The target is small ribosomal subunit protein bS6 from Desulfuromonas.

Target sequence: MRTYETIYIVHPEIVGDGYQAIVEKFKGILEGLKANVLKVDEWGTRKLAYPVKKQGRGTYVLMAYEAAADVIAELERRMRINENVIKFQTVLLENGYQETVPAAGETEGAEDVEEEVEDNE

Starting nanobody binder, numbered sequentially along the chain: EVQLVESGGGLVQPGGSLRLSCAASGFTLLAYHMAWFRQAPGKEREGVSGIDALKGRTYYADSVKGRFTISSDNAKNTVYLQMNSLRPEDTAVYYCARADDGGGDILRLRKDIYWGKGTLVTVSS

This is the structural model for those sequences.
Amino acid sequence: MRTYETIYIVHPEIVGDGYQAIVEKFKGILEGLKANVLKVDEWGTRKLAYPVKKQGRGTYVLMAYEAAADVIAELERRMRINENVIKFQTVLLENGYQETVPAAGETEGAEDVEEEVEDNE
Amino acid sequence: EVQLVESGGGLVQPGGSLRLSCAASGFTLLAYHMAWFRQAPGKEREGVSGIDALKGRTYYADSVKGRFTISSDNAKNTVYLQMNSLRPEDTAVYYCARADDGGGDILRLRKDIYWGKGTLVTVSS
């Protein structure tokens, strides 16, 4: 069991109940794969640094969770086939989950996090 | 627990109508593509109609276009298939199916489909 963080971007036209259904879907996928979901953080709709799948905006969701390594492959497979997820990226948190301290990194990281979202190609 | 419960099958004369229902639980319809498949005796299961409720898109096999209408009631988490102008060749077990959101053609058989138990439709004089 290791700690991971997955950020995914939902198509900006998906709002309301449809958006919530997507958030619930991916949280439920992790739970069904026996991951321990630590946090689901909804960052809202943001302007993208680069167009992704012809979109200049997207709705960001972050999930932090503990899981076996094989869970990541299945989660990302499910995200890759979802046409409403325009980009995603998973990183390993080598030091485990730590609640983010409000600090300079928080103000610096938003654009960099957006650029590191996976599968823009 | 994911469940798909079909209802509405039965015996009907040619030219008649039936409405099938698929009540879903354990997941939200908006997060998935839903479909109806059917299997006649001695034949492979085939896609009949599909719905992407999130995008408002519907799909039909050529053999049922103009006769069958798929719809959903998202508040009841239920998918419907209205079958009109029924023919003897429509006789089959009809299965409600949940598919992930389009790792391919919504009406194509795939290993990742979650199946209901089916409901029998018999069209005969």

All structures and binding outcomes described here are computed predictions, and none has been measured.

## Trial 1: positions 32 and 101

The binder edits Tyr32→Trp in CDR1 and Asp101→Glu in CDR3 together improve predicted binding. Trp32 lies against target Lys25, as tyrosine did, but offers a larger ring. Glu101 gives up aspartate's salt bridge to Lys25 and hydrogen bond to target Asn82. It instead hydrogen-bonds to target Asn84 and the backbone of Glu83, close to that residue's like charge. This trial cannot separate the edits, and both enter the parent, the best design so far.

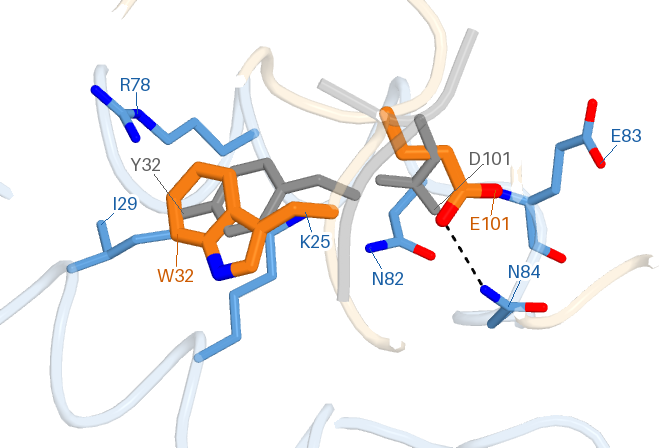
Tyr32→Trp and Asp101→Glu near target Lys25, Ile29 and Asn82 to Asn84, with old side chains gray, new ones orange and target residues blue. Throughout, dashed lines are the polar contacts of just the one model drawn; the text follows the consensus of the predictions, so the two can differ.

## Trial 2: position 32

With Trp32→Asp, the binder is predicted to bind far worse. The ring that rested on target Lys25 is gone, and the complex cannot be modelled reliably. Although aspartate complements lysine's charge, the result suggests that broad nonpolar contact matters more here. Trp32 stays.

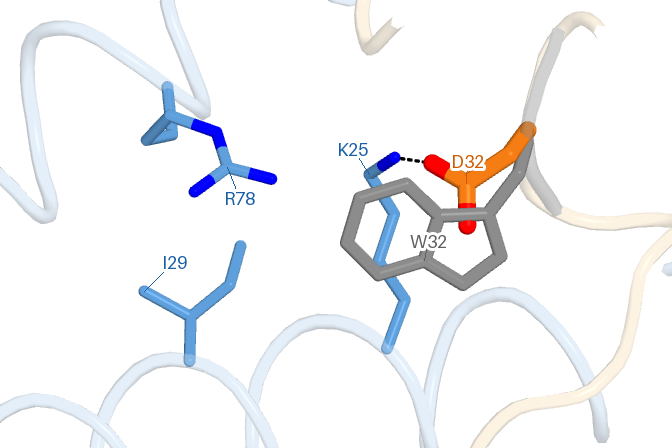
Trp32→Asp with target Lys25, Ile29 and Arg78.

## Trial 3: positions 57 and 100

Combining Arg57→Lys in CDR2 with Asp100→Asn in CDR3 greatly reduces predicted binding. Binder Arg57 formed a salt bridge with target Glu83, whereas lysine finds no stable contact. Binder Asp100 paired with target Lys25 and Arg78, but neutral asparagine only grazes Arg77, Arg78 and Ile81. Either loss of charge pairing could be responsible, and neither edit is kept.

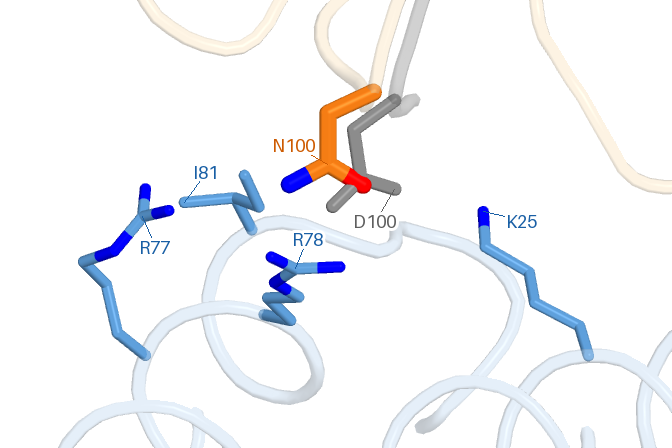
Asp100→Asn with target Lys25, Arg77, Arg78 and Ile81.

## Trial 4: position 31

The CDR1 edit Ala31→Gln ranks far worse than the parent. Alanine sits against Ala21, Ile22 and Lys25 on a target helix, and its backbone hydrogen-bonds to Lys25. Glutamine yields no dependable model of the complex, probably because this close fit leaves no room for a longer side chain. The parent keeps Ala31.

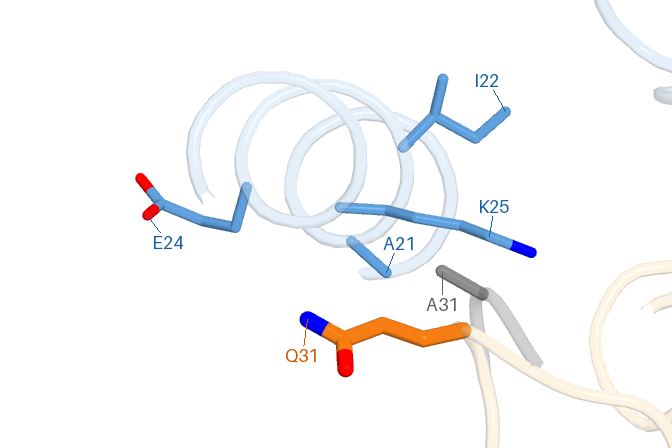
Ala31→Gln with target Ala21, Ile22, Glu24 and Lys25.

## Trial 5: position 54

The predicted effect of Leu54→Glu in CDR2 is strongly negative. Leucine covers a nonpolar patch formed by target Ile14, Gly18 and Ile22. With glutamate, the binder's placement becomes uncertain, plausibly because a carboxylate would shed water there without gaining a partner. Leu54 is retained.

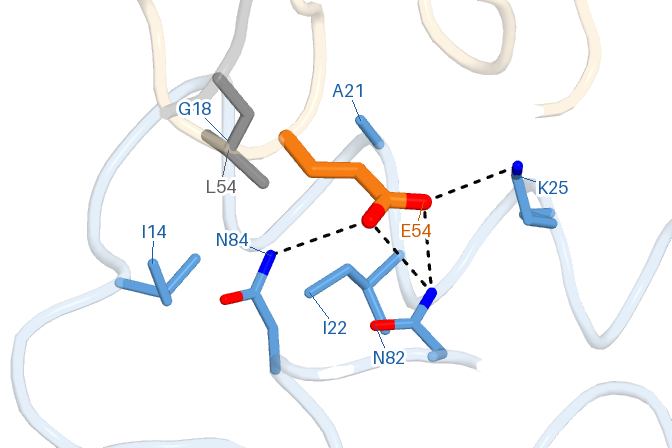
Leu54→Glu with target Ile14, Gly18, Ile22 and neighboring residues.

## Trial 6: positions 30 and 101

A variant carrying Leu30→Phe in CDR1 and Glu101→Phe is inferior by the score. Binder Phe30 keeps leucine's contact with target Asp17 and adds Gly18. Binder Phe101 merely brushes target Ile81, losing the hydrogen bonds to Asn84 and the Glu83 backbone. That polar loop may suit a ring poorly, but the cost cannot be assigned to one edit. Both are dropped.

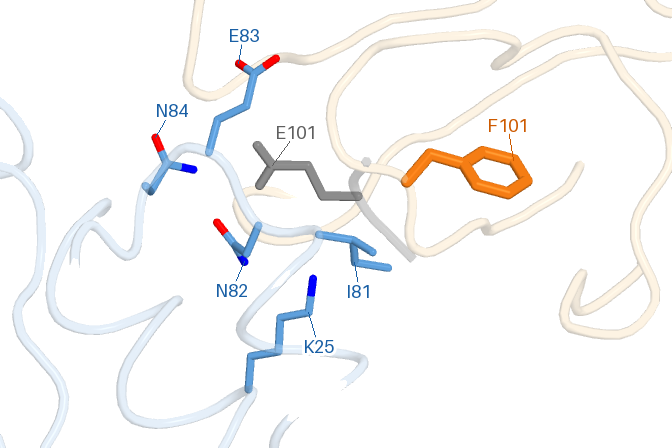
Glu101→Phe with target Lys25, Ile81, Asn82, Glu83 and Asn84.

## Trial 7: position 101

Glu101→Asp, which restores the starting residue, improves predicted binding. The shorter side chain settles against target Ile81 and Asn82, forgoing glutamate's hydrogen bonds but possibly easing repulsion from Glu83. Elsewhere, binder Leu30 reaches target Gly18, and binder Asp112 gains a salt bridge to target Arg77.

This design becomes the parent. It differs from the start only by Tyr32→Trp, so tryptophan accounts for the net gain so far.

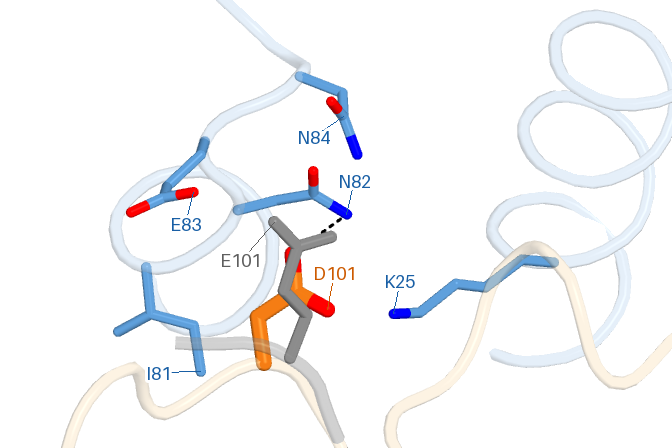
Glu101→Asp with target Lys25, Ile81, Asn82, Glu83 and Asn84.

## Trial 8: position 101

Asp101→Thr leaves predicted binding essentially unchanged. Threonine replaces aspartate's packing against target Ile81 and Asn82 with a hydrogen bond to Asn82, while binder Leu30 loses touch with target Gly18. A short polar residue appears sufficient here, even without a charge. The parent keeps Asp101.

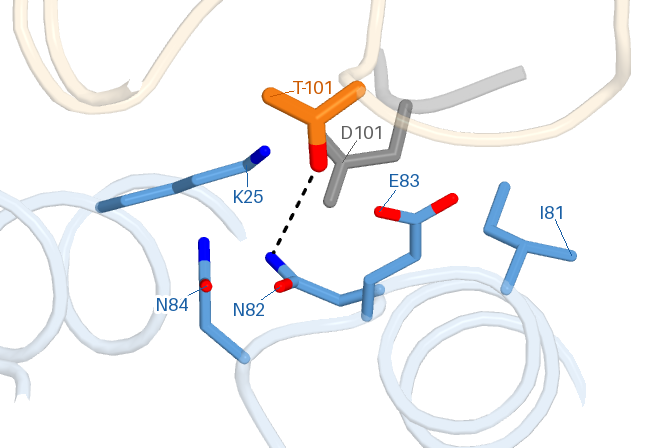
Asp101→Thr with target Lys25, Ile81, Asn82, Glu83 and Asn84.

## Trial 9: position 55

Predicted binding is reduced by Lys55→Met in CDR2. Lysine donates a hydrogen bond to target Asn84, whereas methionine, of similar length but without an amino group, makes only glancing contact with Glu83 and Asn84. This polar, acidic loop seems to prefer a positively charged donor. Lys55 remains.

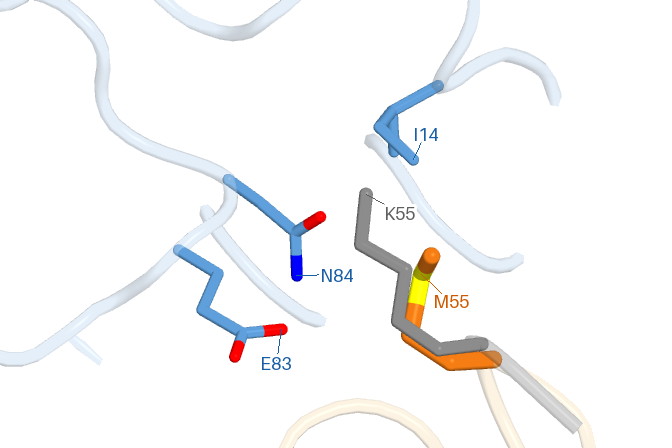
Lys55→Met with target Ile14, Glu83 and Asn84.

## Trial 10: position 28

With Thr28→Leu in CDR1, the binder is predicted to bind better. Threonine touches target Ala21 and hydrogen-bonds to Glu24, while leucine lies against both. The added nonpolar contact along the helix likely outweighs the lost hydrogen bond. Leu28 is carried into the parent.

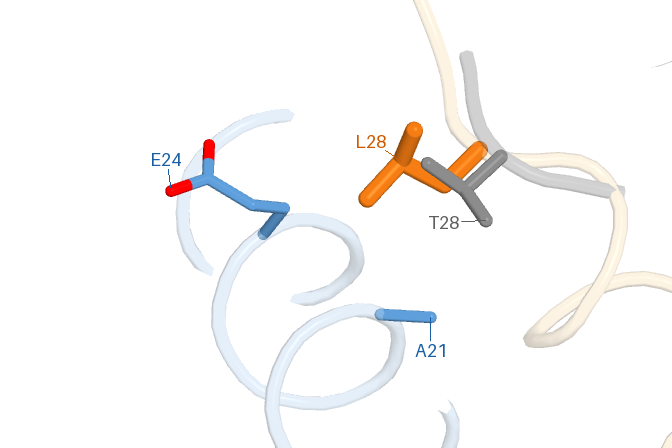
Thr28→Leu with target Ala21 and Glu24.

## Trial 11: position 31

Ala31→Leu has a large negative predicted effect. The snug fit of alanine against target Ala21, Ile22 and Lys25 gives way to a complex that cannot be placed with confidence. Since nonpolar leucine fares as poorly as polar glutamine, size is the likely constraint. The edit is discarded.

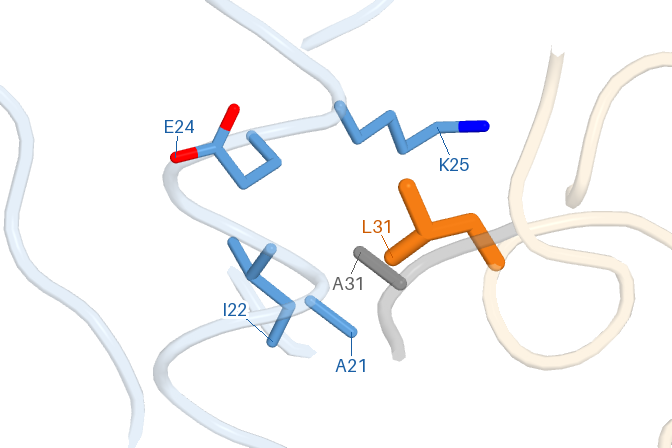
Ala31→Leu with target Ala21, Ile22, Glu24 and Lys25.

## Trial 12: position 57

The Arg57→Asp variant ranks worse. Arginine's salt bridge to target Glu83 disappears, and aspartate, which shares that residue's charge, makes no lasting contact. Binder Lys55 also loses its hydrogen bond to target Asn84. Binder Asp101 trades its hydrogen bond to the Glu83 backbone for one to target Asn82 and a salt bridge to Lys25, apparently without compensating. Arg57 stays.

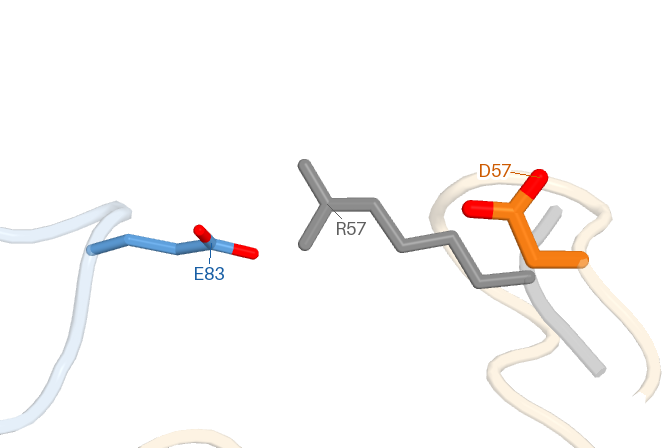
Arg57→Asp with target Glu83.

## Trial 13: position 28

Predicted binding is about the same after Leu28→Met. Methionine preserves leucine's contacts with target Ala21 and Glu24 and extends to Gln20, with no evident benefit. The position seems to accept either nonpolar chain, and the parent retains leucine.

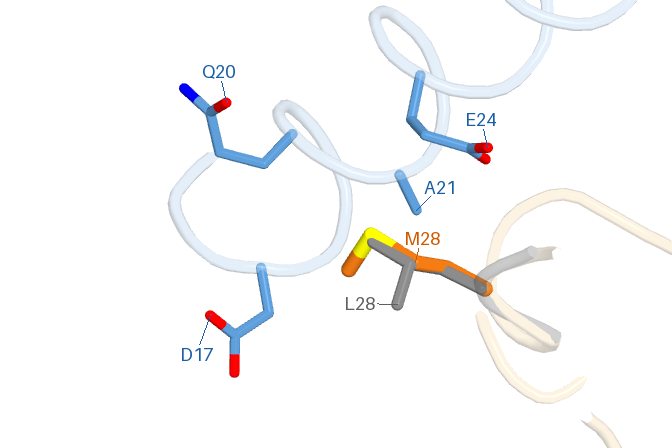
Leu28→Met with target Asp17, Gln20, Ala21 and Glu24.

## Trial 14: position 32

Trp32→Asp, tested on the current parent, greatly reduces predicted binding. Tryptophan here spans target Lys25 and Ile29. Aspartate does form a salt bridge with Lys25 this time, but it leaves Ile29. Binder Leu54 also loses target Ile14, and binder Asp101 loses its hydrogen bond to the target's Glu83 backbone. An ion pair appears to be a poor substitute for the ring, so Trp32 is kept.

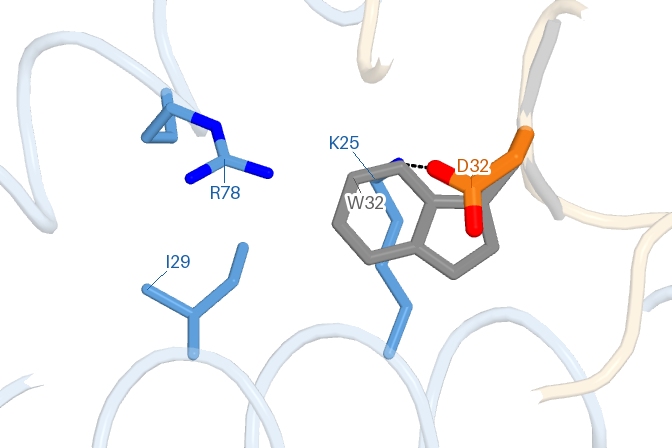
Trp32→Asp with target Lys25, Ile29 and Arg78.

## Trial 15: position 112

The CDR3 edit Asp112→Tyr is inferior by the score. In this parent, aspartate only skims target Arg77 and Arg78, and tyrosine holds no consistent contact. Binder Asp101 again loses its hydrogen bond to the target's Glu83 backbone. Weaker attraction to the arginines may contribute, but such faint contacts do not fully explain the result. The edit is not adopted.

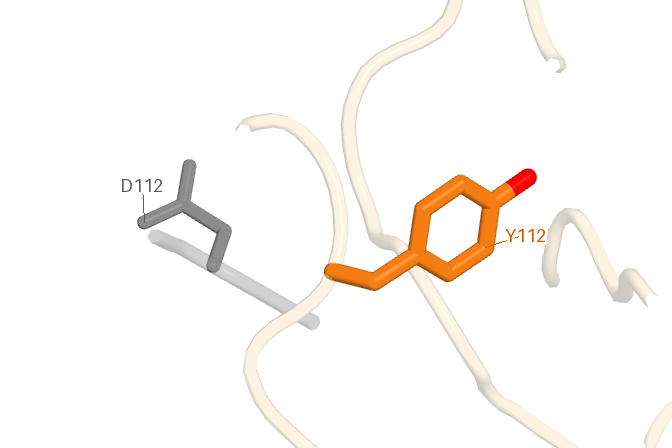
Asp112→Tyr, with the old binder overlaid on the new pose and no target residue near enough to draw.

## The final design

The best design is that of trial 10, which differs from the start by Thr28→Leu and Tyr32→Trp. It is predicted to bind far better than the starting nanobody, and its interface is modelled with confidence.

Final sequence: EVQLVESGGGLVQPGGSLRLSCAASGFLLLAWHMAWFRQAPGKEREGVSGIDALKGRTYYADSVKGRFTISSDNAKNTVYLQMNSLRPEDTAVYYCARADDGGGDILRLRKDIYWGKGTLVTVSS

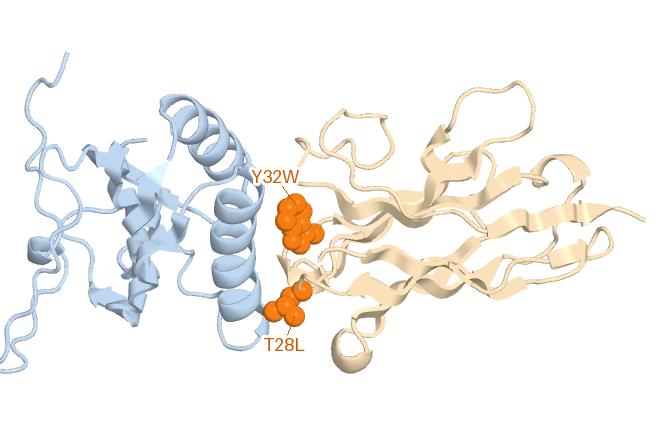
The whole final complex, with the target pale blue, the binder pale orange and the side chains that differ from the start as orange spheres.

## What the predictions favor

Along the target helix from Asp17 to Ile29, the predictions favor close, nonpolar contact. Binder position 28 suits leucine or methionine over Ala21 and Glu24, position 31 the small alanine, and position 32 tryptophan across Lys25 and Ile29. Position 54 suits leucine against Ile14, Gly18 and Ile22.

Beside this surface, they favor polar and charged partners: binder Lys55 for target Asn84, binder Arg57 for target Glu83, and a short polar residue, aspartate or threonine, at position 101 near target Asn82. Binder Asp100 pairs with target Lys25 and Arg78, and binder Leu30 meets target Asp17 and Gly18, although neither is tested alone. Aspartate is preferred to tyrosine at position 112.

The predictions most strongly disfavor a larger side chain at binder position 31 and an acidic one at 32 or 54. Removing the positive charge at 55 or reversing it at 57 carries a smaller but clear predicted cost.